The target is the Death on curing protein from Polynucleobacter.

Target sequence: MHFHLLDESDLVEIHDSVIGSHELQGLAVDKSLSGVLARLQNRINYGLMNDVFQYAACAGIFIAKAHCFNDANKRTAAAVVHLILLTHNYSPNFDNNDLGKWIVLVVNDALDEGQFAEFLRQTC

Starting minibinder: MSIKIKIKIAKKLIKGARKTEEKLKEAREEVMEILKEHVPDPEEREFYLENFVKFALAIVYFEKNF

The predicted pose of the binder on its target:
Amino acid sequence: MHFHLLDESDLVEIHDSVIGSHELQGLAVDKSLSGVLARLQNRINYGLMNDVFQYAACAGIFIAKAHCFNDANKRTAAAVVHLILLTHNYSPNFDNNDLGKWIVLVVNDALDEGQFAEFLRQTC
Amino acid sequence: MSIKIKIKIAKKLIKGARKTEEKLKEAREEVMEILKEHVPDPEEREFYLENFVKFALAIVYFEKNF
């Protein structure tokens, strides 16, 4: 399975796009994006992803929970999920509230990666 | 069309969506000019425009509610 991968500059630019001017900009002290991207690449390399929805869900969870940015980590995760789907030519039909609810649930361990991927799949 | 251009499009639309309906309309027009330069198929242009506008509105909603 071939996925269109995001790099560190993509994540920074997505974060820039979603963070407000009143919020604390940039990466948190002693944090980097390389760990998140390495973990994601490892999941791909070990054949644990069967479709783009598993890829999007995994990326969203890793970004939301790693706390690499000072602010807007959940918002950045939501944007990354949505962009991954659009980049793979899906037209997501979840309402504005759904993705936010799902991101909050996965951060709280109330929704697992497989369930998140399935919700994404069902709305595309 | 590259992921870099897609992120640029998203950024323009989010910026407009945060401001006013008029600013979002201006952003849509700017994005269509970008799409014309990079996407020869008119149906594919419509796909990108409509879906990226939906994306931008979802992000603004997320910002206000989460």

All structures and outcomes here are computed predictions, untested by experiment.

The first variant is p.Phe47Met + p.Phe52Thr + p.Glu63Asp + p.Phe66Leu. On the target, the original residues touch Asn89, Leu83/Leu86, Arg75 and the Asn97–Val104 stretch, respectively. The predicted effect is strongly negative. Asp63 forms a salt bridge with target Arg75, but all three phenylalanine sites lose packing, which probably outweighs it.

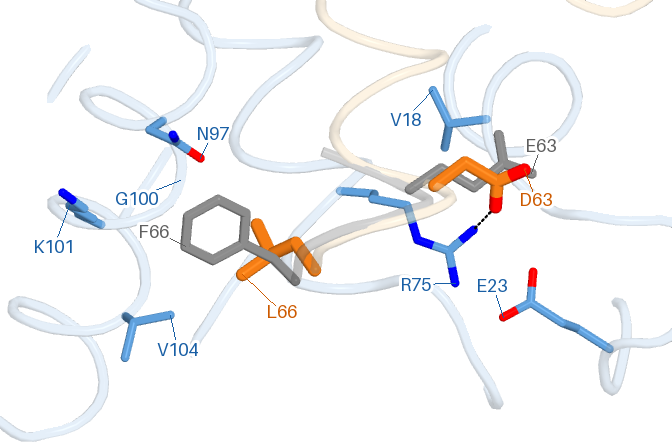
p.Phe66Leu and p.Glu63Asp near target Arg75 and Gly100, with old side chains gray, new ones orange and target residues blue. Throughout, dashed lines are the polar contacts of just the one model drawn; the text goes by what most predictions agree on, which may be fewer bonds.

In p.Asn51Glu + p.Phe66Trp, the asparagine starts against target Leu86 and Ser91, the phenylalanine against Asn97, Gly100, Lys101 and Val104. The pair is predicted to improve binding and becomes the baseline. Both sites keep their partners, and Trp66 adds a hydrogen bond to target Asn97, a possible contributor.

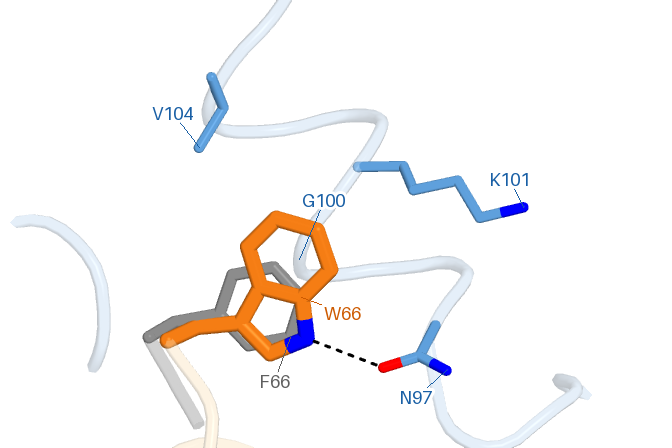
p.Phe66Trp beside target Asn97, Gly100, Lys101 and Val104.

Next, p.Arg18Lys + p.Phe55Ile + p.Phe62Tyr + p.Glu63Thr changes an arginine bonded to the target's Ser17–Ile19 backbone and residues lying against its Ala79, Gly100 and Arg75, respectively. It scores far below the baseline. Ile55 loses target Ala79, Tyr62 loses Lys74 and Gly100, and the other two sites also loosen, suggesting a poorer fit overall.

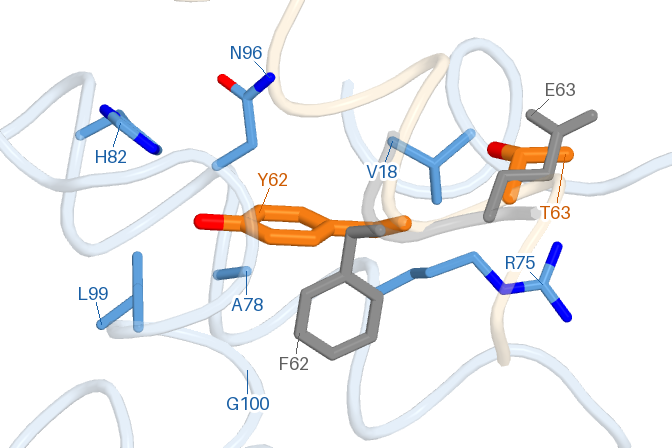
p.Phe62Tyr and p.Glu63Thr near target Arg75, Ala78 and Leu99.

The variant p.Lys11Gly + p.Tyr48Thr + p.Glu51Ala + p.Phe62Trp replaces residues that respectively pair with target Glu13, graze Asn89, bond to Ser91 and sit between Arg75 and Gly100. It is expected to reduce affinity sharply. The salt bridge and Ser91 bond vanish, and Trp62 trades some packing for a hydrogen bond. Glycine may also destabilize the binder's first helix.

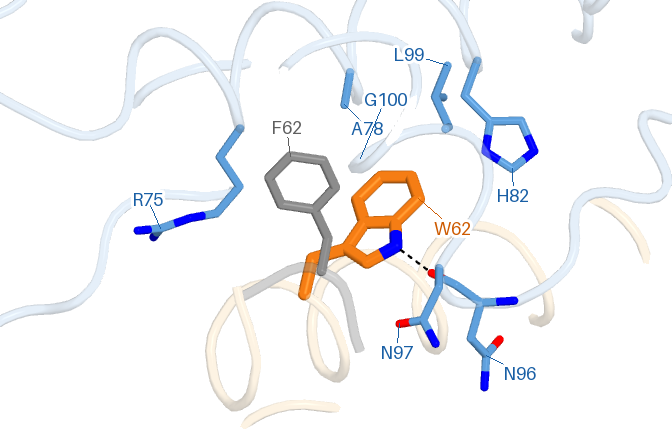
p.Phe62Trp among target Ala78, Asn96 and Leu99.

With p.Phe47Val + p.Glu51Asn, both outgoing residues touch target Ser91. The predicted effect is negative. Val47 makes no lasting contact, while Asn51 keeps the hydrogen bond, so lost aromatic packing or lost negative charge could be responsible.

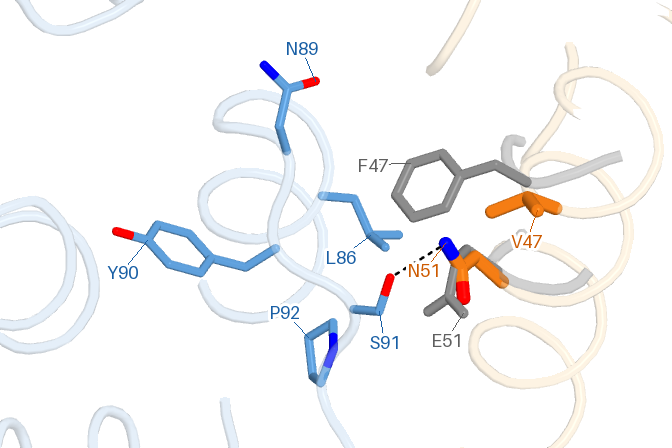
p.Glu51Asn and p.Phe47Val near target Leu86, Asn89 and Ser91.

In p.Tyr61Trp + p.Glu63Arg, the tyrosine initially meets target Asn96 and Asn97, and the glutamate meets Arg75. This variant scores above the baseline and replaces it. Trp61 still covers both asparagines, and Arg63 rests against target Val18. The broader ring or the arginine's new packing may help, but their effects cannot be separated.

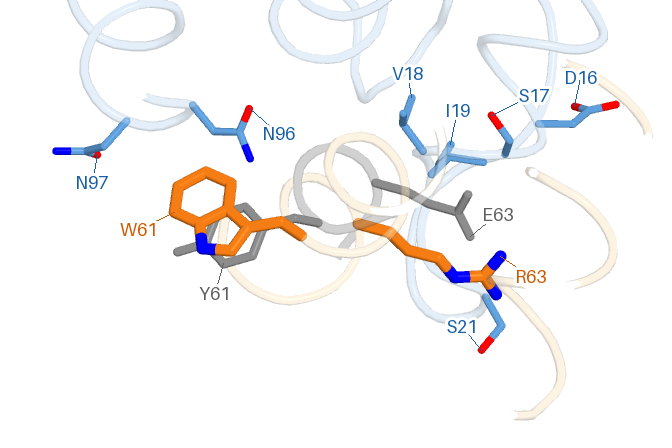
p.Glu63Arg and p.Tyr61Trp near target Val18, Asn96 and Asn97, with the old binder overlaid on the new pose.

The pair p.Phe52Leu + p.Lys54Phe alters a ring against target Leu86 and a lysine bonded to the backbone of target Pro92. Predicted binding is essentially unchanged, and the baseline stays. Phe54 packs against target His82 and Pro92 while Leu52 only grazes Leu86, so gain and loss may cancel.

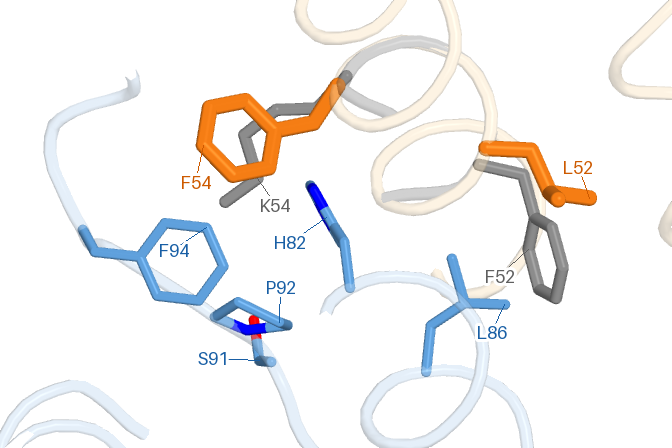
p.Lys54Phe and p.Phe52Leu near target His82, Leu86 and Pro92.

Two charges reverse in p.Glu51Lys + p.Arg63Asp, at sites touching target Leu86/Ser91 and Val18. This is predicted to impair binding severely. Lys51 loses the Ser91 hydrogen bond, and Asp63 leaves Val18 for a salt bridge with target Arg75, apparently too little compensation.

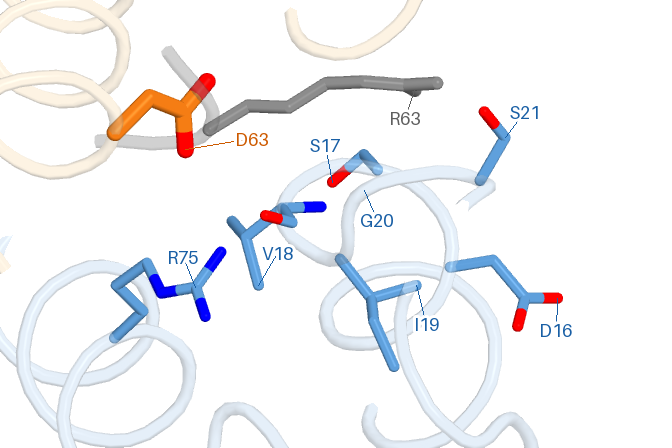
p.Arg63Asp near target Val18 and Arg75.

In p.Ile3Thr + p.Phe47Trp + p.Ile59Val + p.Trp66Phe, the old residues contact target His4, Ser91, Ser17/Val18 and Arg75/Gly100/Val104, respectively. The set is expected to enhance affinity, and all four mutations carry forward. Thr3 hydrogen-bonds to target His4, Trp47 spreads across Asn89, Tyr90 and Ser91, Val59 retains Ser17, and Phe66 adds Lys74. Wider coverage plausibly helps, though no mutation is tested alone.

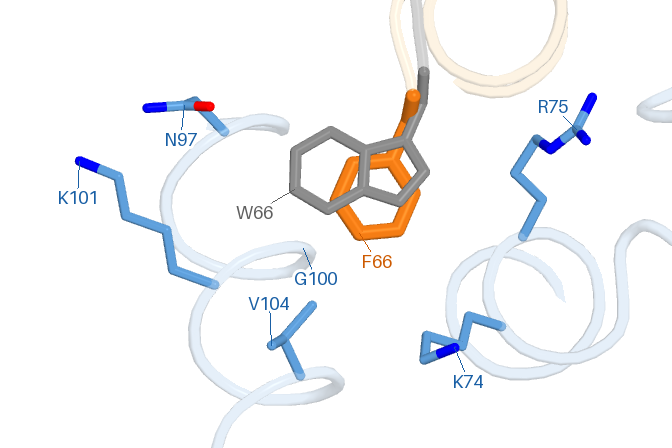
p.Trp66Phe beside target Lys74, Arg75, Gly100 and Val104.

The variant p.Lys11Arg + p.Phe66Tyr changes a lysine bridging target Asp10 and Glu13, and the ring against target Lys74, Arg75, Gly100 and Val104. It scores below the baseline. Arg11 pairs only with Glu13, and Tyr66 bonds to the Gly100 backbone but loses Lys74 and Val104. Either loss could matter.

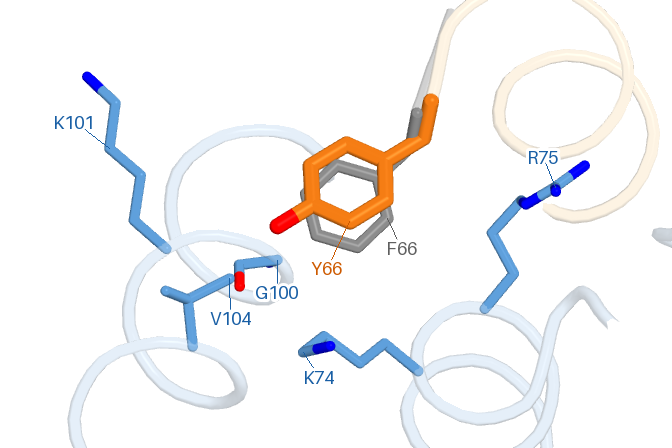
p.Phe66Tyr near target Arg75, Gly100 and Val104.

With p.Trp61Thr + p.Phe62Asn, the outgoing rings cover target Asn96/Asn97 and a patch including Arg75, Ala78 and Leu99. The predicted effect is strongly negative. The small polar replacements merely brush Asn96 and Arg75, which suggests this surface needs bulky packing.

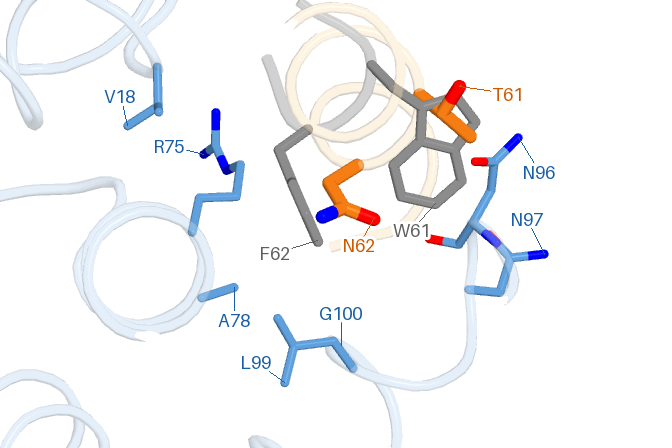
p.Phe62Asn and p.Trp61Thr near target Arg75, Ala78 and Asn96.

Next, p.Thr3Gln + p.Val59Ile + p.Trp61Tyr + p.Arg63Glu alters contacts with target His4/Thr87, Ser17, Asn96/Asn97 and Val18. It scores far below the baseline. Gln3 swaps the His4 hydrogen bond for others, and Glu63 pairs with target Arg75 but lies near Glu23. Repulsion there may contribute, and the variant also undoes the earlier favorable pair at binder positions 61 and 63.

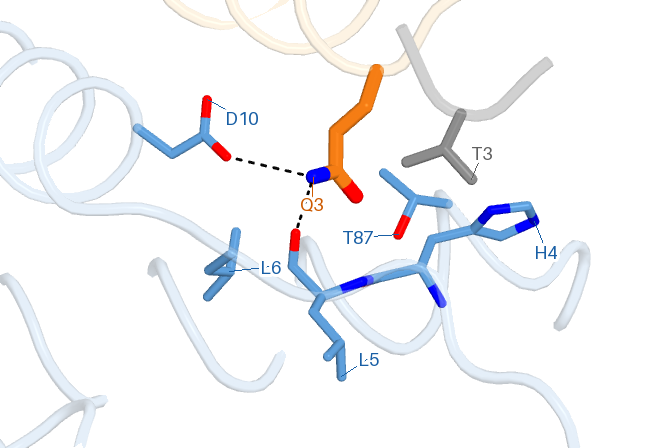
p.Thr3Gln among target His4, Leu5 and Asp10.

In p.Lys11Glu + p.Arg18Met + p.Glu51Asp + p.Phe55Tyr, the original partners are target Asp10/Glu13, Ser17, Ser91 and the Ala79–Leu86 helix face. The predicted effect is neutral, so the baseline stands. Tyr55 preserves the ring's packing and Asp51 the hydrogen bond. Glu11 gives up the salt bridges and sits near target Glu13; the contacts do not explain why this is tolerated.

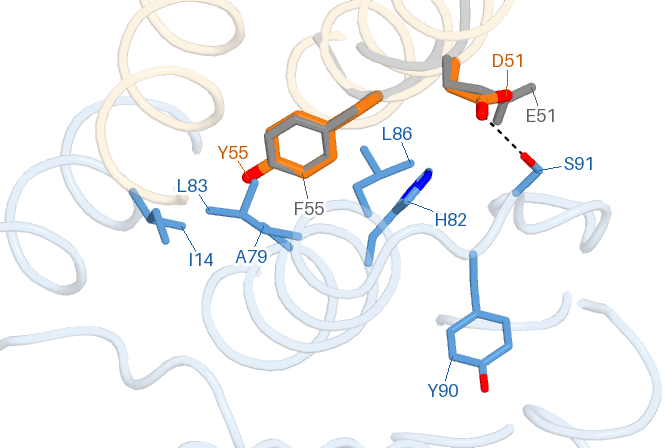
p.Phe55Tyr and p.Glu51Asp near target His82, Leu86 and Ser91.

The variant p.Thr3Ser + p.Lys6Ser + p.Ala58Tyr + p.Val59Leu replaces residues that respectively bond to target His4, bond to Thr87/Asn89, graze His82/Asn96 and touch Ser17. It is expected to reduce affinity greatly. Tyr58 packs broadly and Leu59 reaches target Val18 and Ala79, but neither serine keeps the hydrogen bonds. Weaker anchoring of the binder's first helix may dominate.

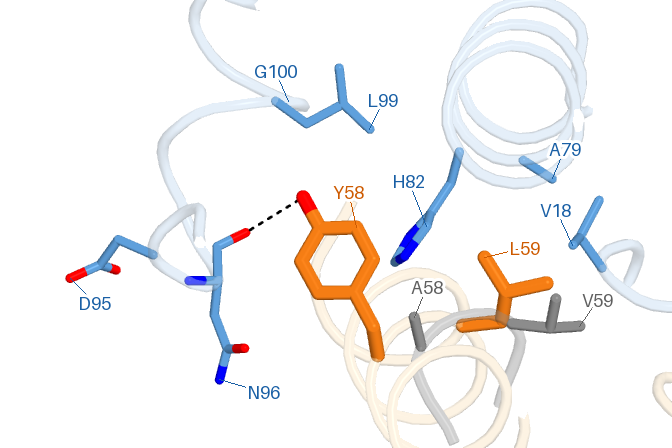
p.Ala58Tyr and p.Val59Leu near target Val18, His82 and Asn96.

With p.Lys11Arg + p.Phe55Leu, the lysine starts paired with target Asp10 and Glu13, and the ring lies on Ala79, His82, Leu83 and Leu86. The pair is predicted to impair binding. Arg11 loses Asp10 and Leu55 loses Ala79. Since a variant with Glu11 holds level without either salt bridge, the missing ring seems the likelier cause.

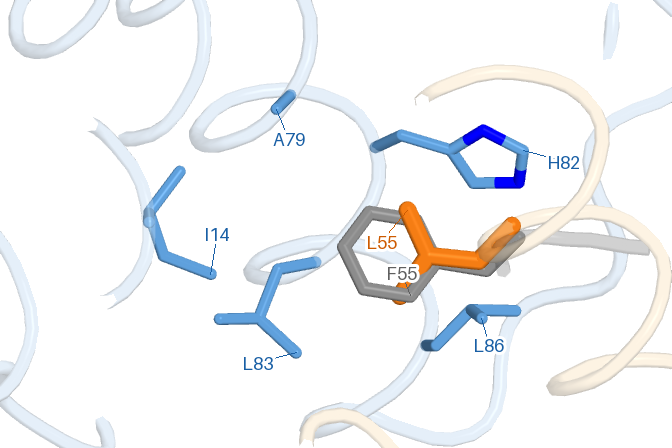
p.Phe55Leu beside target Ala79, His82, Leu83 and Leu86.

In p.Phe62Asp + p.Arg63Lys, the outgoing residues occupy the target's Ala78/Leu99 patch and touch its Val18. The predicted effect is strongly negative. Both replacements make only glancing contact, and binder Trp61 loses its asparagine partners. A carboxylate probably suits this largely nonpolar patch poorly.

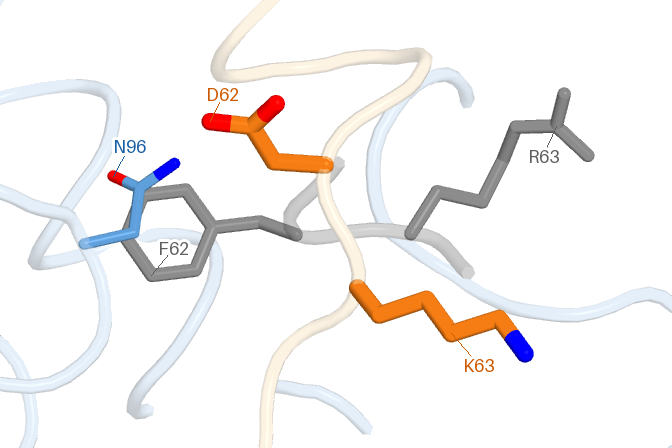
p.Phe62Asp and p.Arg63Lys near target Asn96, with the old binder overlaid on the new pose.

The set p.Arg18Met + p.Glu51Ser + p.Phe55His + p.Arg63Thr changes residues touching target Ser17, Ser91, the Ala79–Leu86 face and Val18. It scores far below the baseline. Ser51, His55 and Thr63 all form hydrogen bonds, yet binder Phe62 loses target Arg75 and Gly100. That shift, or a more polar ring against the target's leucines, may be the cost.

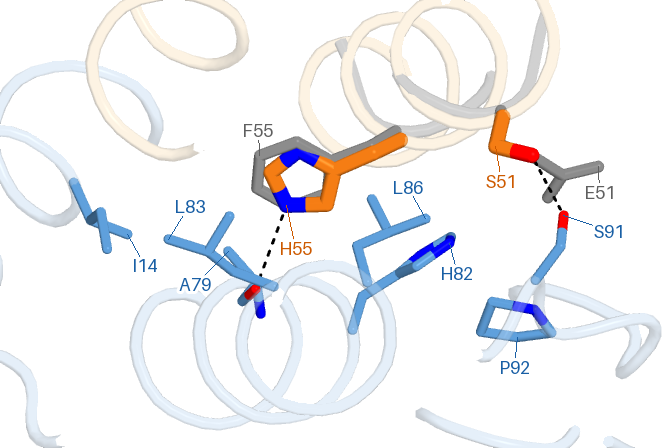
p.Phe55His and p.Glu51Ser near target Ala79, Leu86 and Ser91.

The best design carries p.Ile3Thr + p.Phe47Trp + p.Asn51Glu + p.Ile59Val + p.Tyr61Trp + p.Glu63Arg, with position 66 back at phenylalanine. It scores far above the start, and its interface is predicted with confidence.

Final sequence: MSTKIKIKIAKKLIKGARKTEEKLKEAREEVMEILKEHVPDPEEREWYLEEFVKFALAVVWFRKNF

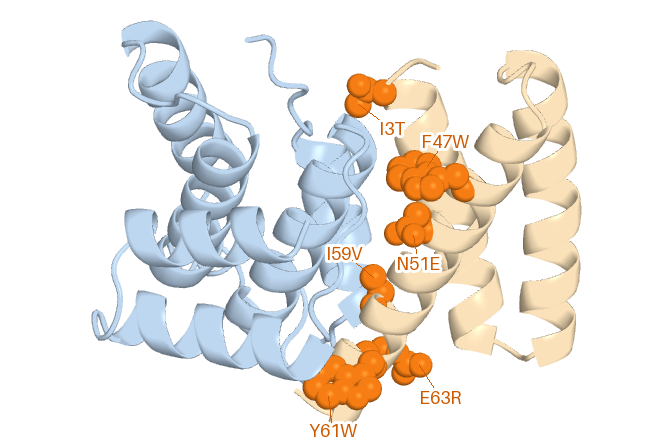
The final complex, with the target pale blue, the binder pale orange and side chains that differ from the start as orange spheres.

The predictions favor aromatic packing along the binder's third helix and tail: Phe55 on target Ala79, His82, Leu83 and Leu86; Phe62 around target Ala78 and Leu99; Trp47 across target Asn89–Ser91; Trp61 on target Asn96 and Asn97; and Phe66 against target Gly100 and Val104. Tyrosine at binder position 55 and tryptophan at 66 also appear acceptable.

Around these rings, the favored designs have an acidic residue at 51 bonding to target Ser91, Arg63 against target Val18, and Thr3 and Lys6 hydrogen-bonding to target His4 and Thr87/Asn89. The salt bridges of binder Lys11 seem more dispensable.

The predictions argue against replacing Phe62, swapping the other main rings for small or nonaromatic side chains, or placing an acid at 63 just to pair with target Arg75. Added hydrogen bonds and salt bridges repeatedly fail to rescue variants that lose packing. Because every variant combines mutations, these preferences for single positions remain inferences.